The target is a DUF3820 family protein from Flavobacteriaceae, and the sequence used here may be one domain of it. The site is mostly helical. On the target, a stretch around K9 and L10 lies near a longer one carrying the acidic E51, D58 and D62, followed by the hydrophobic L64 and L67.

Target sequence: MYNQHHKGKLLELAHYKMPFGKYKGRYLVDLPIAYLVWFRQKGYPPGKLGEHMQTMLDVKSDGLEPLIRKLQKEFPL

The binder is a nanobody of 115 residues, starting from this sequence: EVQLVESGGGLVQTGDSLRLSCAASGSTSGIRSMAWFRQAPGKQRELVARVYGSGVTIYADFAKVRFTISRDTAKQTVYLQMSSLRPEDTAVYYCAVNLDFRWYWGQGTQVTVSS

Co-folded model of the target and the binder:
């Protein structure tokens, strides 16, 4: 079990949705890797969105997408 | 080119604590996450813990109670604090960084936990 502090940040990431563009309304975990790479190349949005997009790309690259989906199931909003 | 230097391994007894350190140097811009992996003899290398630039941490099930990953962003250094060590934790521990979606590995540091 993750400690509460680290679980809070991970859960925030797991429930974050894209607020604009082609995939508006989708969870970041549901964005294609290529879409996230495009933002990495052009510049992530400022603030929390950009931070989470950057982290989500790394999570997908590390093969940990299933952990995000498990957290969505176990701890729904 | 990024270089990783691990330290802090050694021989300890069951129940002891041990802190591993890993300093990243060279071309460190673009590091997305830092991590510790371990490999016991005859076993596959497995994730212990990972920390992203945002501070999000991810732990393997065996590590999430007893181990803590942290980093010092100014020094580009990642730490693994291991507590309540067991003989099953005996392994070579590898520092790793994810740079531009590729993993780069240190040479590893041996941790041996005796009963």
């Amino acid at each position: 079990m993750y400690n509460q502090h680290h679980k809070g940040k991970l859960l925030e990431l797991a429930h974050y949705k894209m607020p604009f563009g082609k995939y508006k309304g989708r969870y970041l975990v549901d964005l294609p890797i290529a879409y996230l790479v495009w933002f990495r190349q052009k510049g992530y949005p400022p603030g929390k969105l950009g931070e989470h997009m950057q982290t989500m790309l790394d999570v997908k690259s590390d093969g940990l997408e299933p952990l995000i989906r498990k957290l969505q199931k176990e701890f729904p909003l | 080119e990024v270089q990783l230097v691990e330290s802090g391994g050694g021989l300890v007894q069951t129940g002891d604590s041990l802190r591993l350190s890993c300093a990243a140097s060279g071309s460190t811009s673009g590091i997305r996450s830092m991590a510790w992996f371990r490999q016991a003899p005859g076993k596959q290398r497995e994730l212990v813990a990972r920390v992203y630039g945002s501070g999000v941490t991810i732990y393997a099930d065996f590590a999430k109670v007893r181990f803590t990953i942290s980093r010092d962003t100014a020094k580009q250094t990642v730490y693994l604090q291991m507590s309540s060590l067991r003989p099953e934790d005996t392994a070579v521990y590898y520092c790793a960084v994810n740079l531009d979606f590729r993993w780069y590995w240190g040479q590893g540091t041996q941790v041996t936990v005796s009963s």

Residues are numbered sequentially along each chain, rather than by an antibody scheme. Every structure here is a model, and every verdict on binding is a prediction from a computed interface score.

At the start, the binder's CDR2 loop supplies most of the contacts, including a salt bridge from R50 to target D62. From CDR1, R32 rests against target D58, and from CDR3, F101 meets target R40 and S61. Each trial edits the best design so far and is compared with it.

## Trial 1: Position 54

S54→Y is predicted to improve binding greatly. The original CDR2 serine hydrogen-bonds to target T55. Tyrosine instead lies against target E51 and Q54 and hydrogen-bonds to the latter, while the binder's framework K64 loses touch with target M1. The ring probably helps by covering more of the helix while still offering a polar group. This becomes the best design so far.

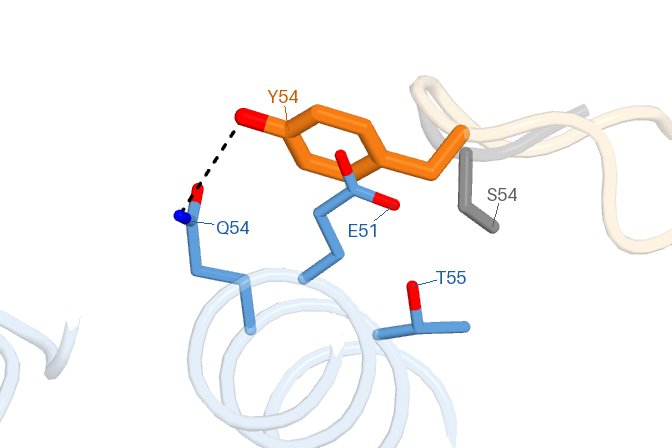
S54→Y beside target E51, Q54 and T55, with the old side chain in gray, the new one in orange and target residues in blue. Only one of the repeated predictions is pictured each time, with dashes for its possible hydrogen bonds; only those that persist from model to model count as bonds in the text.

## Trial 2: Three places in CDR2

Y52→S/Y54→R/T57→Q ranks lower and is set aside. Binder Y52 spans target T55, D58 and V59 and hydrogen-bonds to D62, whereas serine only grazes D58. The new R54 keeps a hydrogen bond to target Q54, and Q57 settles against target H6. The pose shifts, costing binder R32 its contacts with target D58 and its salt bridge to D62. Losing the central ring is a plausible cause, though the edits cannot be separated.

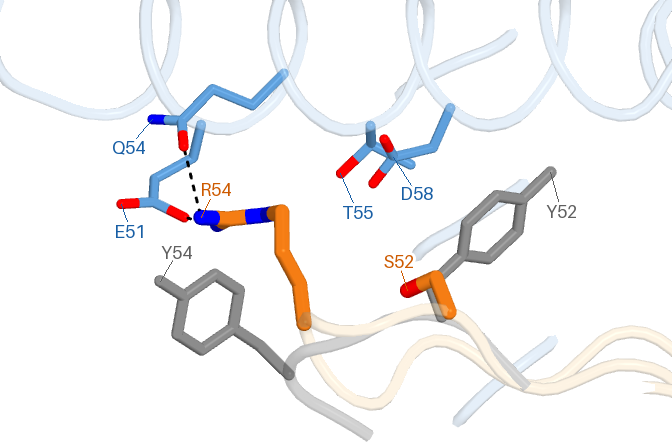
Y54→R and Y52→S near target E51, Q54, T55 and D58, with the old binder laid onto the new pose.

## Trial 3: Positions 32 and 54

With R32→K/Y54→N, predicted affinity falls sharply, and the pair is dropped. Binder R32 had formed salt bridges with target D58 and D62 and a hydrogen bond to the D58 backbone. Lysine keeps the charge but lacks arginine's broad fan of hydrogen-bond donors, and asparagine has less surface than tyrosine to offer target E51 and Q54. Either could matter, but the variant has no reliable pose to inspect.

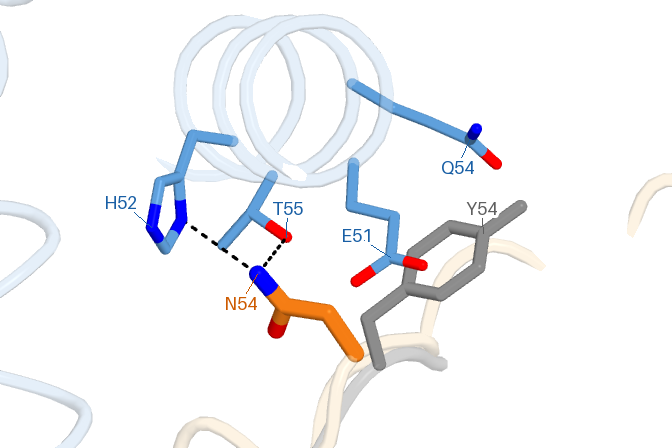
Y54→N with target E51, H52, Q54 and T55.

## Trial 4: Position 101

F101→L is inferior by the score, so phenylalanine stays. This CDR3 residue only brushes target R40 and S61, and leucine keeps just a faint touch on S61. Elsewhere, binder R32 loses its salt bridge to target D62 and its hydrogen bond to the D58 backbone, and comes near the like-charged target R40. Despite some added CDR2 packing, the cost may come from those indirect changes.

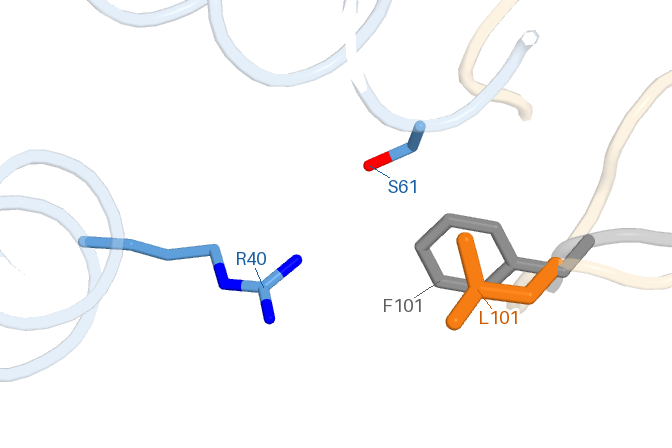
F101→L next to target R40 and S61.

## Trial 5: Positions 50 and 53

Predicted affinity rises with R50→V/G53→S, and both CDR2 edits are carried forward. Valine gives up arginine's salt bridge to target D62 and makes a hydrophobic contact with target L64, joined by the binder's framework L47. Position 53 has no lasting contact before or after.

Target D62 also loses its bridge to binder R32, but gains a hydrogen bond from binder S33 and packing from Y52. The likely reading is that neutral partners can satisfy this acid while a small hydrophobic residue covers the nearby leucine, although S53 may contribute indirectly.

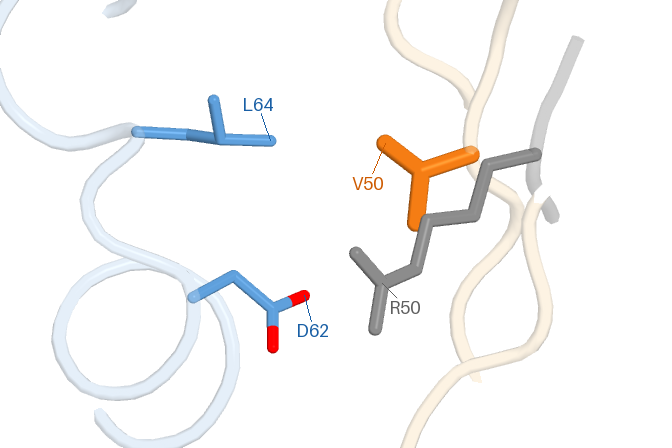
R50→V beside target D62 and L64.

## Trial 6: Position 56

V56→H is expected to hurt binding and is not kept. The CDR2 valine nestles among target K9, L10, L13 and T55. Histidine adds hydrogen bonds to target H52 and T55 but loses L10. This leucine-lined patch seems to suit an aliphatic side chain better than a polar ring, even one that finds hydrogen-bond partners.

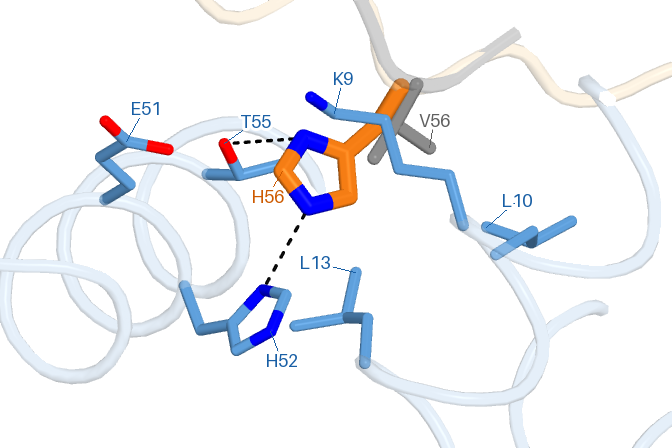
V56→H among target K9, L10, L13, E51, H52 and T55.

## Trial 7: Positions 54 and 55

Y54→P/G55→P ranks below the best design so far, which stands. P54 still meets target E51 but loses target Q54, and position 55 skims target K9 either way. Binder V56 parts from target L13, and binder N98 loses its hydrogen bond to target D62, though binder W103 gains one to that residue's backbone. Consecutive prolines may restrict the CDR2 turn enough to unsettle its neighbors.

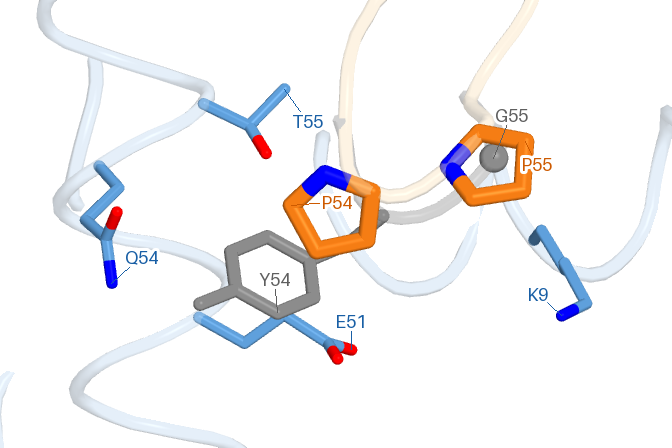
Y54→P and G55→P with target K9, E51, Q54 and T55.

## Trial 8: Positions 58 and 98

I58→P/N98→W is predicted to impair binding severely and is discarded. Binder I58 had filled a hydrophobic patch formed by target L10, V59, L64 and L67, while N98 in CDR3 hydrogen-bonded to target D62. Proline could distort the CDR2 backbone, and tryptophan could crowd the acid. Both ideas remain guesses, since the variant cannot be placed on the target with confidence.

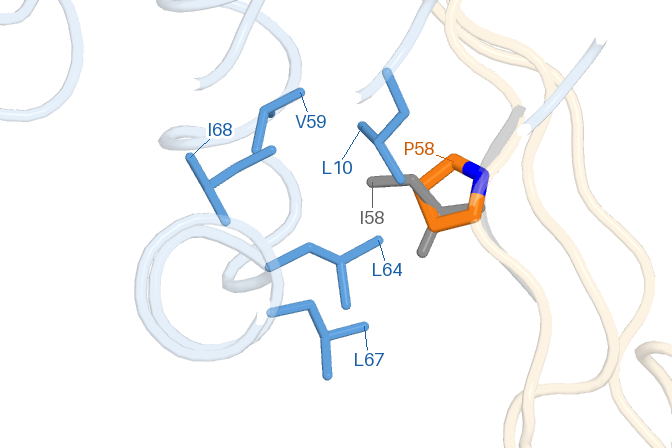
I58→P near target L10, V59, L64, L67 and I68, with the variant laid onto the earlier design's pose.

## Trial 9: Positions 54, 57 and 103

Y54→S/T57→A/W103→T leaves predicted affinity about level, and the best design so far is unchanged. S54 touches target E51, hydrogen-bonds to target T55 and makes a backbone hydrogen bond with target K9. A57 meets target H6 as threonine did, while T103 in CDR3 loses tryptophan's contact with target D62. Neither large ring appears indispensable here, perhaps because serine's hydrogen bonds make up for lost surface.

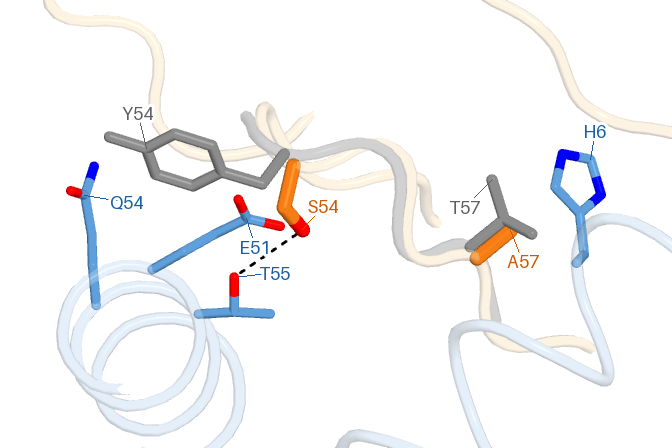
Y54→S and T57→A with target H6, E51, Q54 and T55.

## Trial 10: Positions 100 and 101

D100→N/F101→L is superior by the score and becomes the best design so far. The contacts do little to explain why. Position 100 has no stable partner in either form, position 101 rests on target S61 in both, and binder V56 loses target K9. Removing a negative charge from CDR3 may help near an acidic helix. F101→L alone ranked lower in trial 4, so its effect may depend on the surrounding sequence.

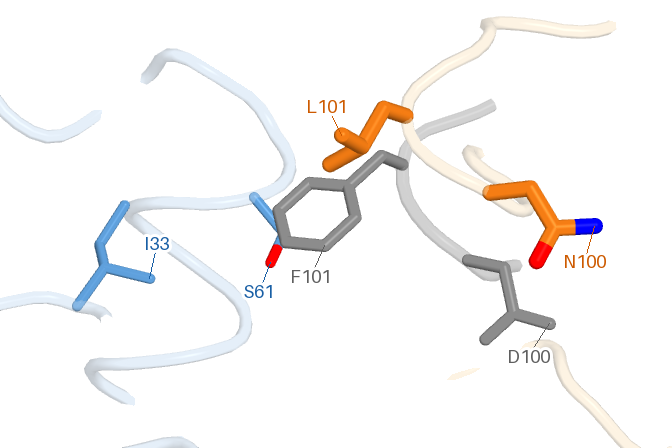
F101→L and D100→N with target I33 and S61.

## Trial 11: Positions 32, 54 and 58

R32→V/Y54→N/I58→F ranks far lower and goes no further. Valine cannot reproduce binder R32's salt bridge to target D58 or its hydrogen bond to target Q54. Asparagine removes the ring that lay on target E51 and Q54, and phenylalanine brings a rigid, bulkier shape to where isoleucine met target L10, V59 and L67. No trustworthy pose emerges, leaving the blame unassigned.

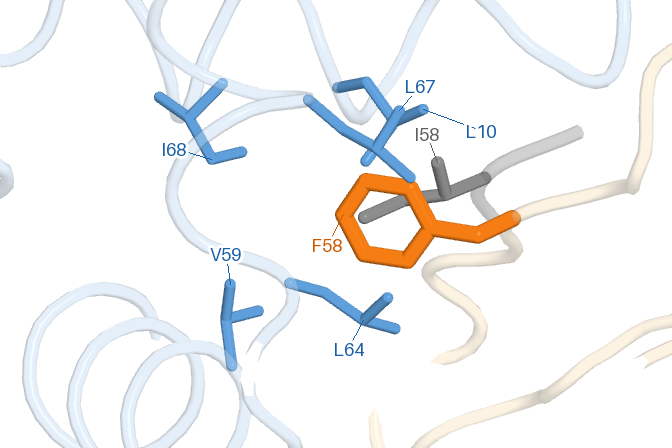
I58→F beside target L10, V59, L64, L67 and I68.

## Trial 12: Positions 32 and 54 again

A large drop in predicted affinity follows R32→N/Y54→K, and neither edit is retained. N32 still touches target D58, but the salt bridge and the hydrogen bond to target Q54 are gone. K54 lies along target E51 and Q54 without forming a salt bridge or keeping tyrosine's hydrogen bond. The contacts survive as mere touches, which suggests that the lost polar interactions matter.

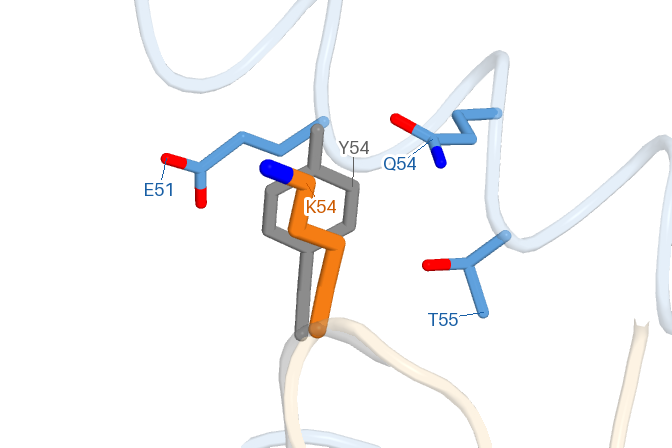
Y54→K with target E51, Q54 and T55.

## Trial 13: Positions 50, 54 and 55

V50→Y/Y54→W/G55→S is far inferior by the score and is dropped. All three CDR2 side chains grow: valine had fitted against target L64, tyrosine against target E51 and Q54, and glycine had just reached target K9. Crowding or strain in the turn could be responsible, but the modeled pose is too uncertain to tell.

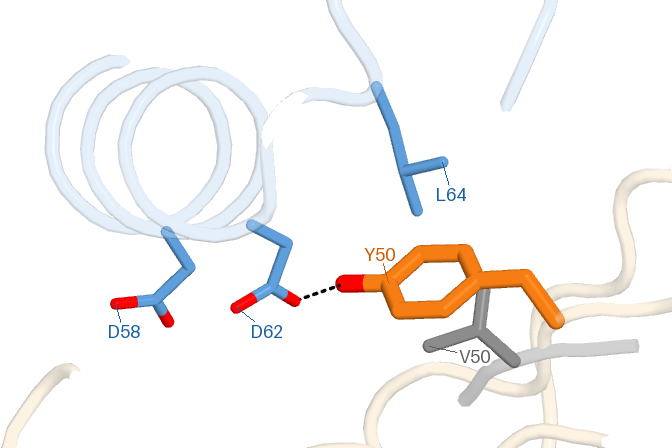
V50→Y near target D58, D62 and L64.

## Trial 14: Positions 54 and 101

Y54→R/L101→F is expected to hurt binding badly, so the best design so far holds. Arginine might seem a natural partner for target E51, yet it only grazes that residue and target K9, Q54 and T55, and tyrosine's hydrogen bond is lost. F101 adds a contact with target R40, but binder R32 also ends up near that positive charge. A loose fit and charge repulsion may both contribute.

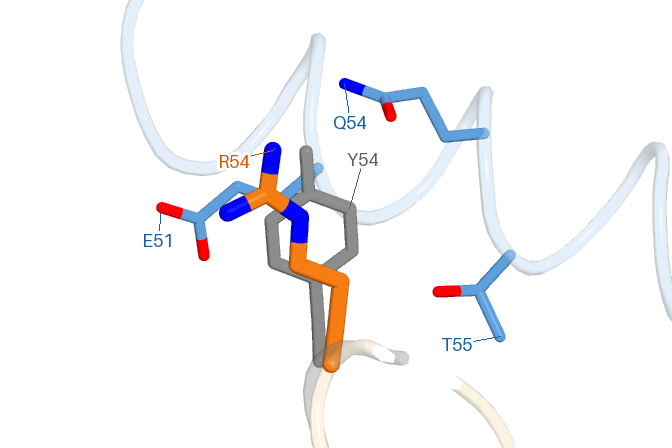
Y54→R beside target E51, Q54 and T55.

## Trial 15: Positions 54, 56 and 57

Y54→S/V56→I/T57→I is predicted to improve binding, and all three edits are kept. S54 trades target Q54 for a hydrogen bond to target T55 while staying against target E51. I56 holds valine's contacts with target L10, L13 and T55 and extends to K9. I57 sits firmly on target H6, which threonine only brushed. Since serine at 54 was part of a neutral result in trial 9, fuller packing by the isoleucines is the likelier source of the gain, though it is not isolated.

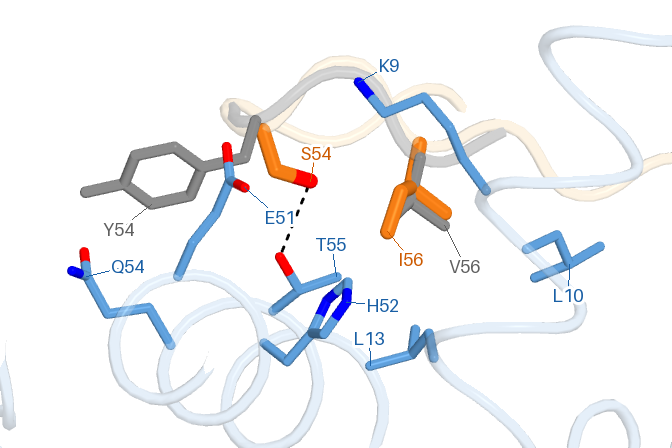
V56→I and Y54→S among target K9, L10, L13, E51, H52, Q54 and T55.

## Trial 16: Positions 50 and 103

Predicted affinity falls with V50→R/W103→P, and the pair is set aside. R50 restores the salt bridge to target D62 and still touches target L64. Proline loses tryptophan's packing on D62 and its hydrogen bond to that residue's backbone, while binder N98 gains hydrogen bonds to target S61 and D62. The new polar contacts apparently do not compensate. Burying arginine beside a leucine may be costly, or proline may distort CDR3.

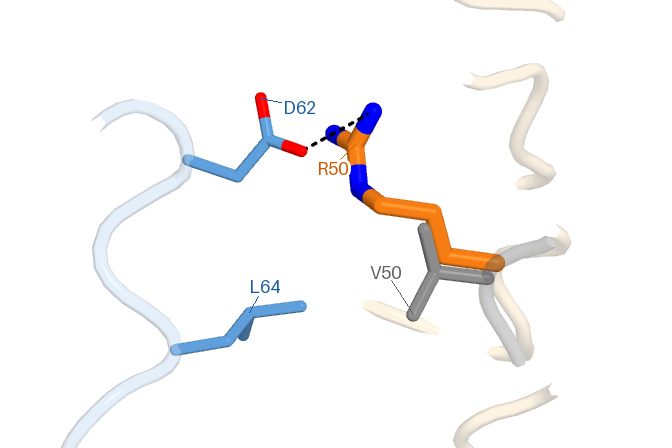
V50→R with target D62 and L64.

## Trial 17: Positions 52, 98 and 103

Y52→I/N98→H/W103→N ranks much lower and is not adopted. All three original binder residues touch target D62, with Y52 hydrogen-bonding to it and W103 to its backbone. Y52 also covers target T55, D58 and V59, and isoleucine has neither its reach nor its hydroxyl. Disturbing so many of D62's partners together is a plausible cause, although there is no dependable pose to confirm it.

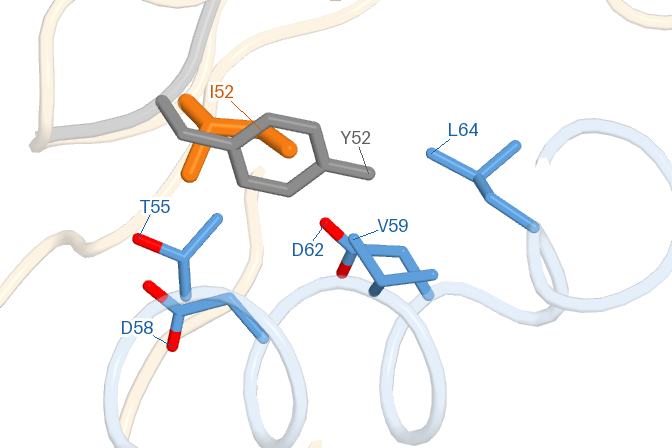
Y52→I near target T55, D58, V59, D62 and L64.

## Trial 18: Positions 32 and 98

R32→N/N98→D is predicted to impair binding greatly and is dropped. The first edit removes the positive charge that paired with target D58, and the second puts a negative charge where asparagine lay against target D62. Both seem ill suited to an acidic helix, but the model finds no convincing placement for this variant.

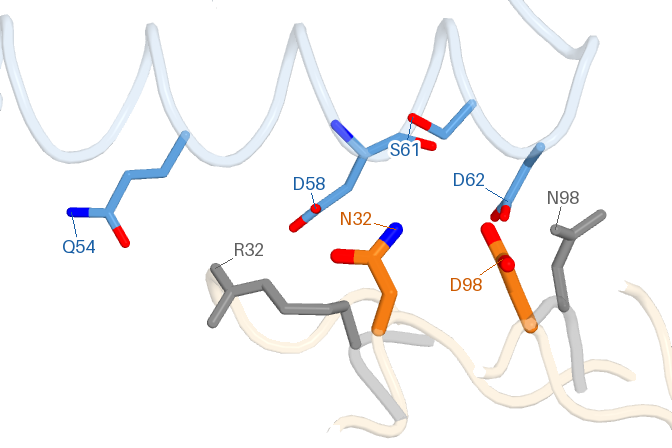
R32→N and N98→D near target Q54, D58, S61 and D62, with the variant laid onto the earlier design's pose.

## The final design

The best design overall comes from trial 15: EVQLVESGGGLVQTGDSLRLSCAASGSTSGIRSMAWFRQAPGKQRELVAVVYSSGIIIYADFAKVRFTISRDTAKQTVYLQMSSLRPEDTAVYYCAVNLNLRWYWGQGTQVTVSS

It differs from the start by R50→V/G53→S/V56→I/T57→I/D100→N/F101→L, with position 54 back at serine. It ranks far higher than the starting design, and its interface is modeled with confidence.

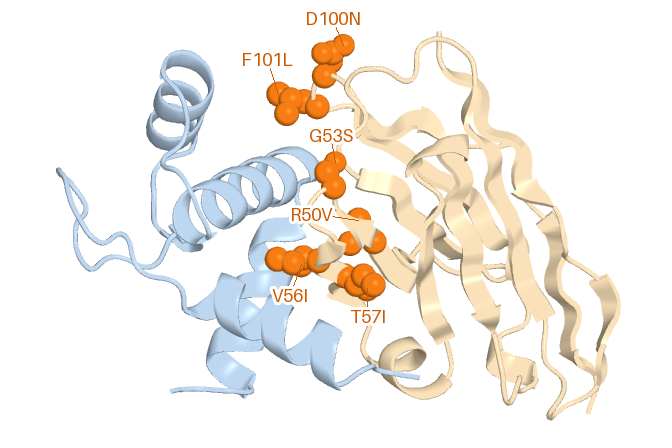
The final complex, with the target in pale blue, the binder in pale orange and side chains that differ from the start as orange spheres.

## What this target wants

The predictions favor a binder that pairs polar contacts along the acidic helix with aliphatic packing beside it. Binder R32 supplies the positive charge for target D58, and Y52 lays a ring across target T55, D58 and V59 with its hydroxyl directed at D62. Every variant replacing either ranks lower, though always alongside other edits. Around target D62, the favored partners are neutral: binder S33, Y52, N98 and W103.

For the hydrophobic surface, the predictions favor compact branched residues on the binder: V50, helped by L47, on target L64; I56 on target L10 and L13; I57 on target H6; and I58 on target L10 and L67. Position 54 accommodates tyrosine or serine, each hydrogen-bonding to the helix. In CDR3, N100 and L101 are favored as a pair.

The predictions argue against histidine at binder position 56 and, less directly, against prolines in CDR2, bulky residues at 50 or 58, a positive charge at 54 and a negative one at 98. An added salt bridge or hydrogen bond is not enough by itself to raise predicted affinity, especially if it comes at the expense of packing.